Scientist: The binder covers a patch of loop and helix, with aromatic and polar side chains, on a TlpA family protein disulfide reductase from Alkalicoccobacillus.

The target is: MRSLKKLQIVCIILGVALYMYPFHHASASTNTHEKATEITLESFAGELKSLKDYRGKKVAVHFFSIWCHPCQEEMPYIAEFAKRVEEAGGIFIPVHLTKVDQGTNQLQAFLTHYQADFDPLLDKKGEMMNMYTINGIPTTIFLDENGQVEKRINGMLPKEAADAFIHQVTTRN

The starting 80-residue minibinder is: QEKRELSKEELKEIFDELYEEYGDDYDTAFEFLDFFVEYLKESADDGQVGMFAITIEEMKKAGYDDDLDSAEDIFEEIIQ

Predicted starting complex, target first:
Amino acid sequence: MRSLKKLQIVCIILGVALYMYPFHHASASTNTHEKATEITLESFAGELKSLKDYRGKKVAVHFFSIWCHPCQEEMPYIAEFAKRVEEAGGIFIPVHLTKVDQGTNQLQAFLTHYQADFDPLLDKKGEMMNMYTINGIPTTIFLDENGQVEKRINGMLPKEAADAFIHQVTTRN
Amino acid sequence: QEKRELSKEELKEIFDELYEEYGDDYDTAFEFLDFFVEYLKESADDGQVGMFAITIEEMKKAGYDDDLDSAEDIFEEIIQ
């Protein structure tokens, strides 16, 4: 009789559709995405850090070098922005482009001079530069709570963009 | 006159030539190095001028040895 064969066919088709489509999109993409963005860098103070550690928070990532003139001009403003982000409950991640900077021996003098009391990640191999396609500096990347890029600012950080990010952090989004 | 990024070798060459020619005109390493920075404004990238100026200022605050003979060691530390 054909009833048993129809039942087996329906179960197979439904099982494949349910297994392949809804489950994979809901669960696996989140885990795969975190693995694909998993970079660990050493900070200037010697701490190991990864951007995945900041999931659940809005993040401002700032790329700079110390021999970069517009980075020098902007640094007092960036140091103040970093304080505002932290006070608002967001995450500020300074990234020094160590691989492409002219020299790095004076990073401490640079930070001291501008009263920038943050601890930059050292991009010695260019991994962060390549991941975010950093073609010029300074550059600021705003990440959402899932680590996705919401906004990219090429060049100096405009006041309007900084204020908008702070507002988003303080409104819990 | 076009400013450009000078290599470490070019910066050293300029330093050595200025020190040989004008070093005797200065009492201290930082007086000479301030002159070196002013000279670089004519030809060096603004980021390079800025880093020399920043680093010299912080070294002054930190109490580096200011004997004229220290000028080369200070210069070498900046460009490393």

Colleague: Structures and binding changes alike are computed here, not measured. Each step alters the parent sequence, the best design so far.

Scientist: Take serine in place of binder Gly23, which has no steady target contact. How does it stack up?

Colleague: Ahead in predicted binding, so it is kept. Ser23 makes no lasting contact either, but binder Glu77 and Gln80 gain backbone hydrogen bonds around target Thr104 and Asn105. Serine may act indirectly by steadying the first helix.

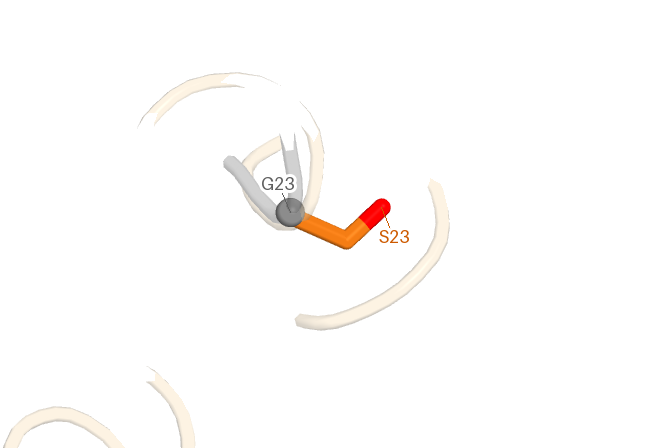
Serine in place of Gly23, with old side chains gray, new ones orange and target residues blue, though none is near enough to draw here. Here and below, any dashes link polar atoms that lie close in one sampled model; the text follows the consensus of the predictions, so the two can differ.

Scientist: Binder Glu5 lies against target Gln102 and hydrogen-bonds to it. Is methionine an improvement?

Colleague: No, a large predicted setback. Met5 still touches Gln102 but loses the hydrogen bond. Binder Gln48 loses its bond there too, and binder Phe52 leaves target Trp67, suggesting a wider shift.

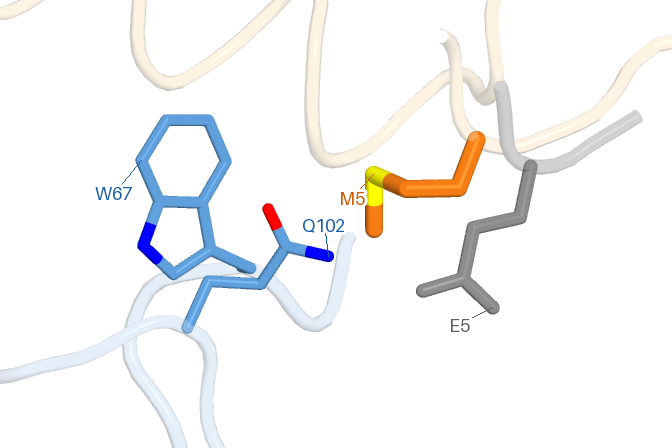
Methionine in place of Glu5, with target Trp67 and Gln102.

Scientist: Binder Asp46 rests on target His69, and binder Ile54 on target Gln72, His113 and Tyr114. What do alanine at 46 and glutamate at 54 do?

Colleague: Predicted binding falls sharply, leaving no reliable placement. Burying a charge among aromatic rings may be costly, but losing Asp46 could also matter.

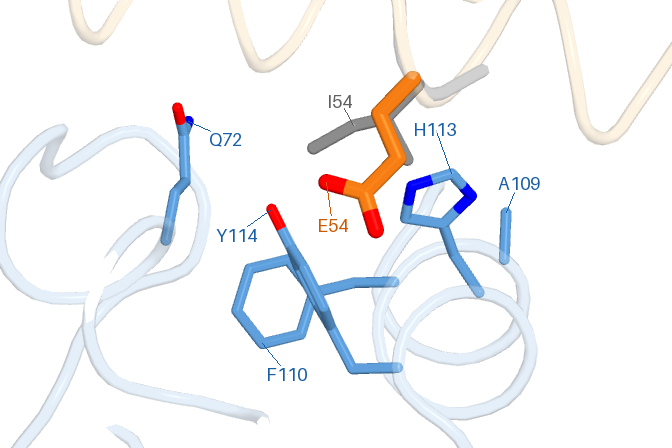
Glutamate in place of Ile54, overlaid on the earlier pose, with target Gln72, His113 and Tyr114.

Scientist: Binder Gly47 bonds through its backbone to target Gln72, while binder Gln48 touches target Trp67 and bonds to Gln102. With valine at 47 and tyrosine at 48, is it less sticky?

Colleague: Yes, far less, by prediction, and its position becomes uncertain. Glycine may permit a close approach that valine blocks, though Gln48 is lost too.

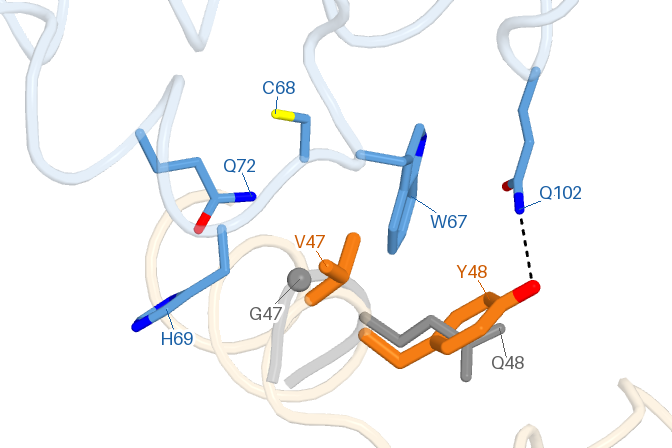
Valine and tyrosine in place of Gly47 and Gln48, with target Trp67, Gln72 and Gln102.

Scientist: Try phenylalanine in place of Gly47, with isoleucine in place of binder Met51, which lies on target Ile66, Trp67 and Phe110. Is association disrupted?

Colleague: Yes, badly in the prediction, with no trustworthy arrangement. Crowding at 47 would fit both results, but branched isoleucine may also fit worse than flexible methionine.

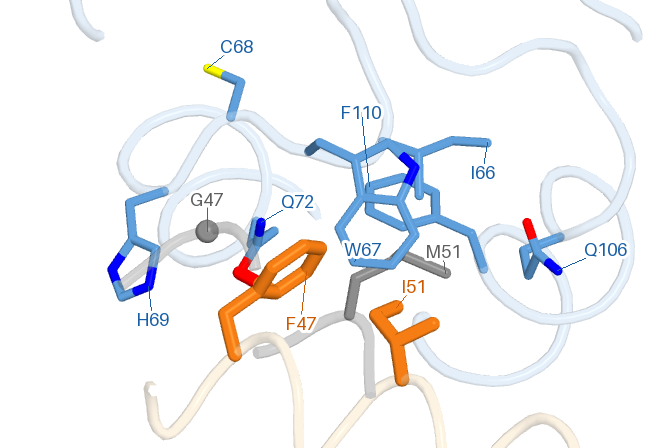
Phenylalanine and isoleucine in place of Gly47 and Met51, with target Ile66, Trp67, Gln72 and Phe110.

Scientist: Would you order proline in place of binder Val49, which has no stable contact, with valine in place of binder Thr55, which touches target Gln106?

Colleague: Predicted binding improves, so both carry forward. Val55 still touches Gln106, Pro49 stays off the target, and binder Glu57 now meets target His113. Proline may reshape the third helix, but this step cannot separate the changes.

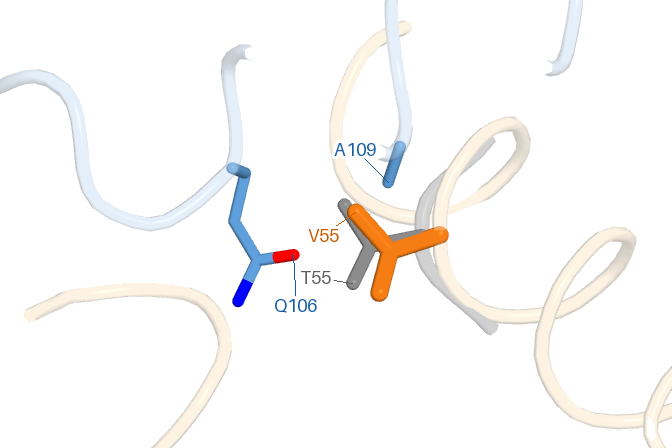
Valine in place of Thr55, with target Gln106 and Ala109.

Scientist: Binder Lys8 grazes target Gln102. How does aspartate compare?

Colleague: Roughly level in prediction, so the parent sequence stays. Asp8 also only brushes Gln102, so charge seems unimportant here.

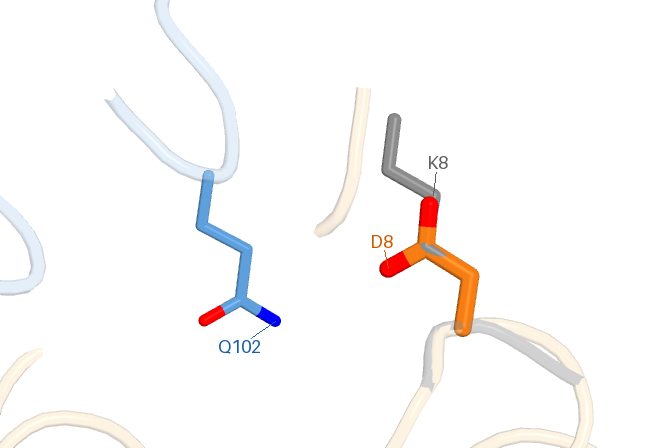
Aspartate in place of Lys8, with target Gln102.

Scientist: Now take methionine in place of Glu5, which bonds to target Gln102, and threonine in place of Val55, which touches target Gln106. An improvement?

Colleague: Yes, a predicted improvement, and both are kept. Met5 skims target Trp67 and Gln102, and Thr55 still meets Gln106. These contacts don't explain the gain. Only Pro49 separates this design from the earlier Met5 variant, so proline appears to help in this setting.

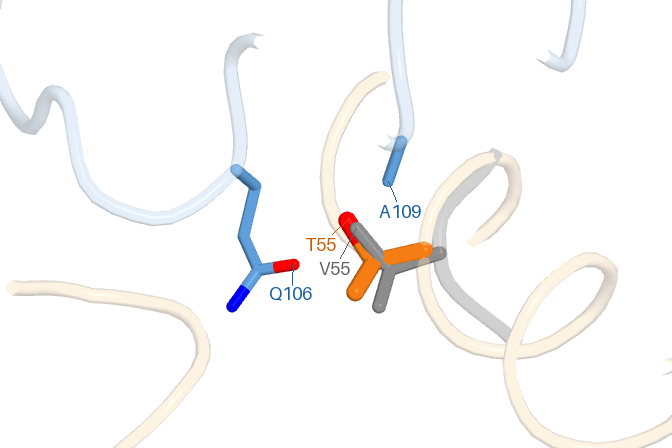
Threonine in place of Val55, with target Gln106 and Ala109.

Scientist: Lys8 now lies against target Gln102 and bonds to its backbone. What is the impact of glutamine?

Colleague: Predicted binding is essentially unaffected, and lysine stays. Gln8 keeps the hydrogen bond, which evidently needs no positive charge.

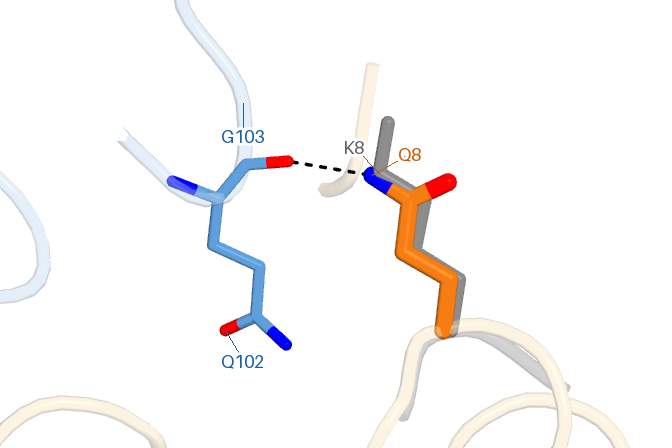
Glutamine in place of Lys8, with target Gln102 and Gly103.

Scientist: Binder Phe52 rests on target Trp67, and Ile54 on target Gln72, Phe110, His113 and Tyr114. Do tyrosine at 52 and lysine at 54 make it less sticky?

Colleague: Yes, much less in the model, with no dependable placement. Both charges at 54 have now accompanied losses, consistent with a hydrophobic pocket, though neither came alone.

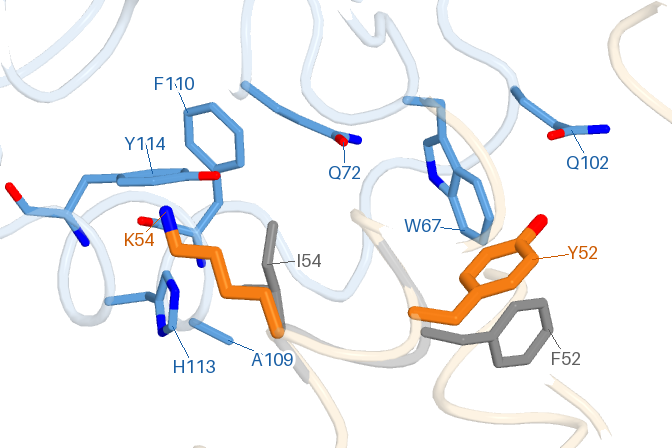
Tyrosine and lysine in place of Phe52 and Ile54, overlaid on the earlier pose, with target Trp67, Phe110, His113 and Tyr114.

Scientist: Binder Ser7 brushes target Gln102, and binder Ile78 leans on target Trp67. Do phenylalanine at 7 and alanine at 78 disrupt association?

Colleague: Yes, severely in the prediction, and the binding mode is unclear. Alanine may leave a gap beside Trp67, or phenylalanine may disturb the binder's loop.

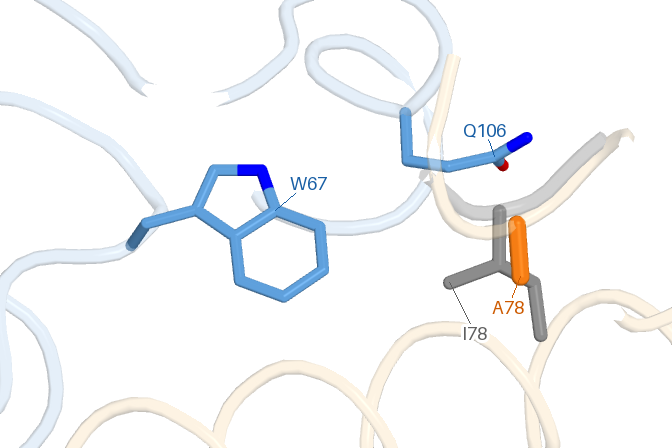
Alanine in place of Ile78, overlaid on the earlier pose, with target Trp67 and Gln106.

Scientist: Consider threonine in place of Lys8, at target Gln102, and leucine in place of Ile54, in its aromatic pocket. Better or worse?

Colleague: Neither, predicted binding is about the same, so the parent sequence stands. Thr8 loses the hydrogen bond, and binder Gln80 no longer rests on target Asn105. Leu54 leaves target Gln72 but keeps all three rings, probably preserving what matters.

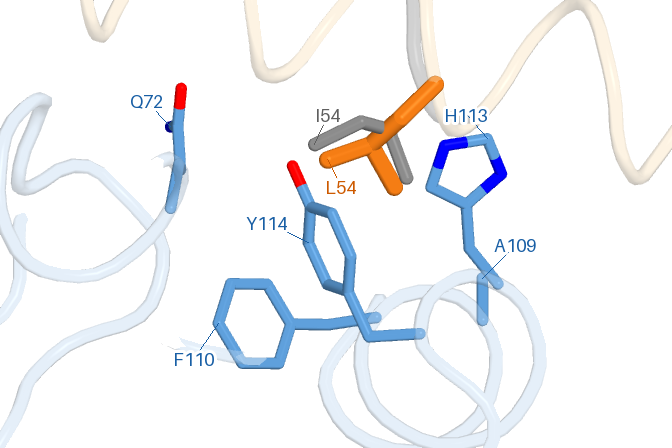
Leucine in place of Ile54, with target Gln72, Phe110, His113 and Tyr114.

Scientist: How about asparagine in place of binder Leu11, which grazes target Gln102, with tyrosine in place of Phe52, on target Trp67?

Colleague: Far behind in predicted binding. Tyr52 still meets Trp67, but Asn11 loses its contact, and binder Lys8, Gln48 and Glu77 lose hydrogen bonds to the target. The added hydroxyl may fit poorly, or asparagine may loosen the binder's fold.

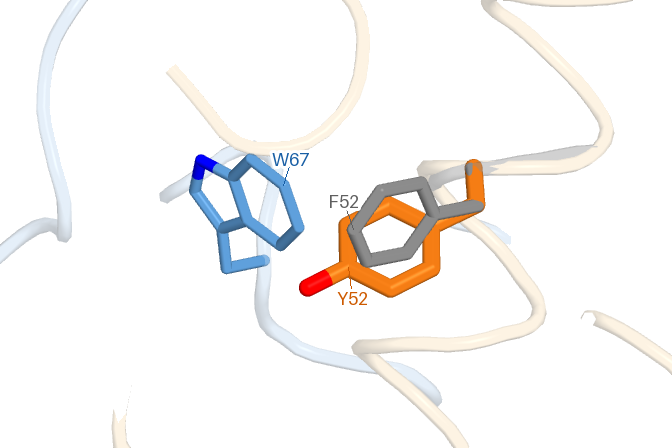
Tyrosine in place of Phe52, with target Trp67.

Scientist: Binder Glu58 touches target Ala109 and hydrogen-bonds to His113. Is glutamine there, with arginine in place of Lys8 at target Gln102, an improvement?

Colleague: No, predicted binding is worse. Arg8 keeps its backbone bond, but Gln58 trades His113 for target Thr112, and Ile54 slips off target Gln72 and Phe110. Given position 8's tolerance, the lost histidine bond is the likelier cause.

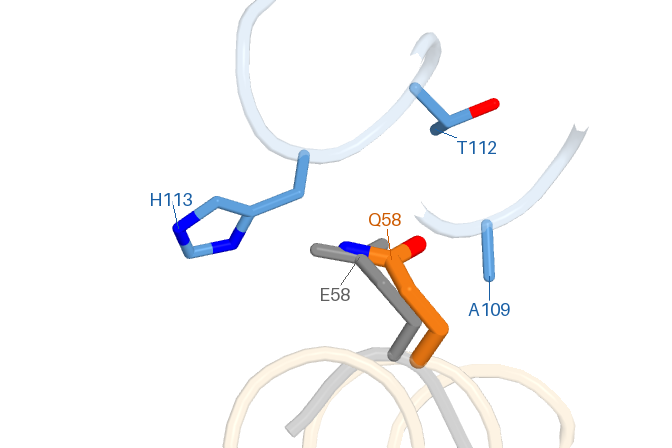
Glutamine in place of Glu58, with target Ala109, Thr112 and His113.

Scientist: Thr55 touches target Gln106, and Glu57 only skims target His113. What do isoleucine at 55 and methionine at 57 do?

Colleague: Predicted binding drops steeply. Ile55 adds contact with target Trp67 and Met57 settles on His113, but Gln48 leaves Trp67, and it and Lys8 lose their bonds to target Gln102. The new bulk may displace the binder.

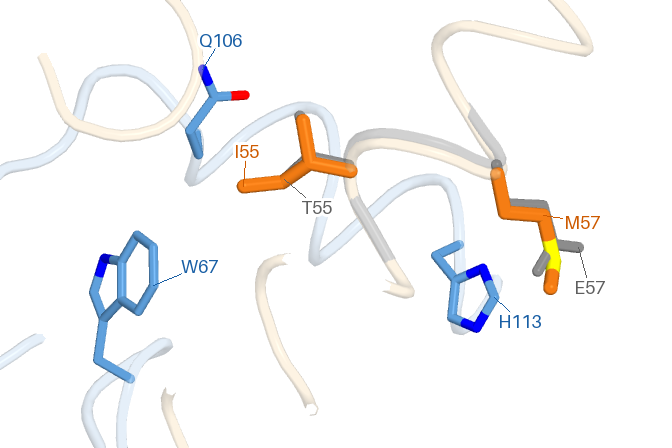
Isoleucine and methionine in place of Thr55 and Glu57, with target Trp67, Gln106 and His113.

Scientist: Which design comes out best?

Colleague: The one with Met5, Ser23 and Pro49, predicted to bind far better than the start, with a confidently modelled interface: QEKRMLSKEELKEIFDELYEEYSDDYDTAFEFLDFFVEYLKESADDGQPGMFAITIEEMKKAGYDDDLDSAEDIFEEIIQ

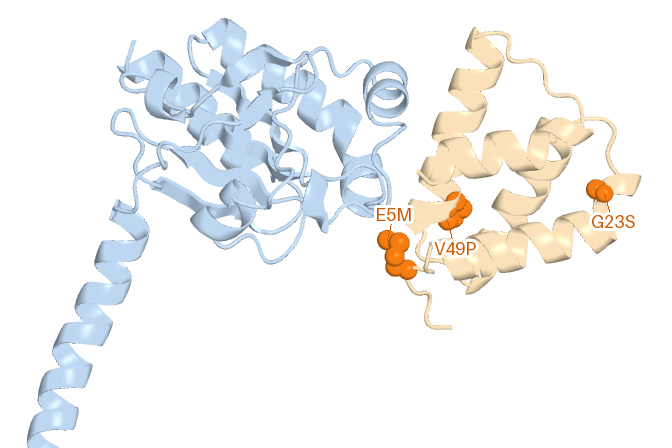
The final complex, target pale blue and binder pale orange, with changed side chains as orange spheres.

Scientist: So what does this target want?

Colleague: The predictions favor hydrophobic binder residues Met51, Phe52 and Ile78 around target Trp67, and isoleucine or leucine at 54 against target Phe110, His113 and Tyr114. They favor binder Gly47 at target Gln72, Gln48 bonding to target Gln102, Glu58 bonding to target His113, and the binder's tail making backbone bonds along target Thr104 to Gln106. Binder position 8 is tolerant, while Ser23 and Pro49 seem to help indirectly.

They argue against charge at 54, bulk at 47 or 55, tyrosine at 52 and shrinking Ile78, though each of those warnings comes from paired changes.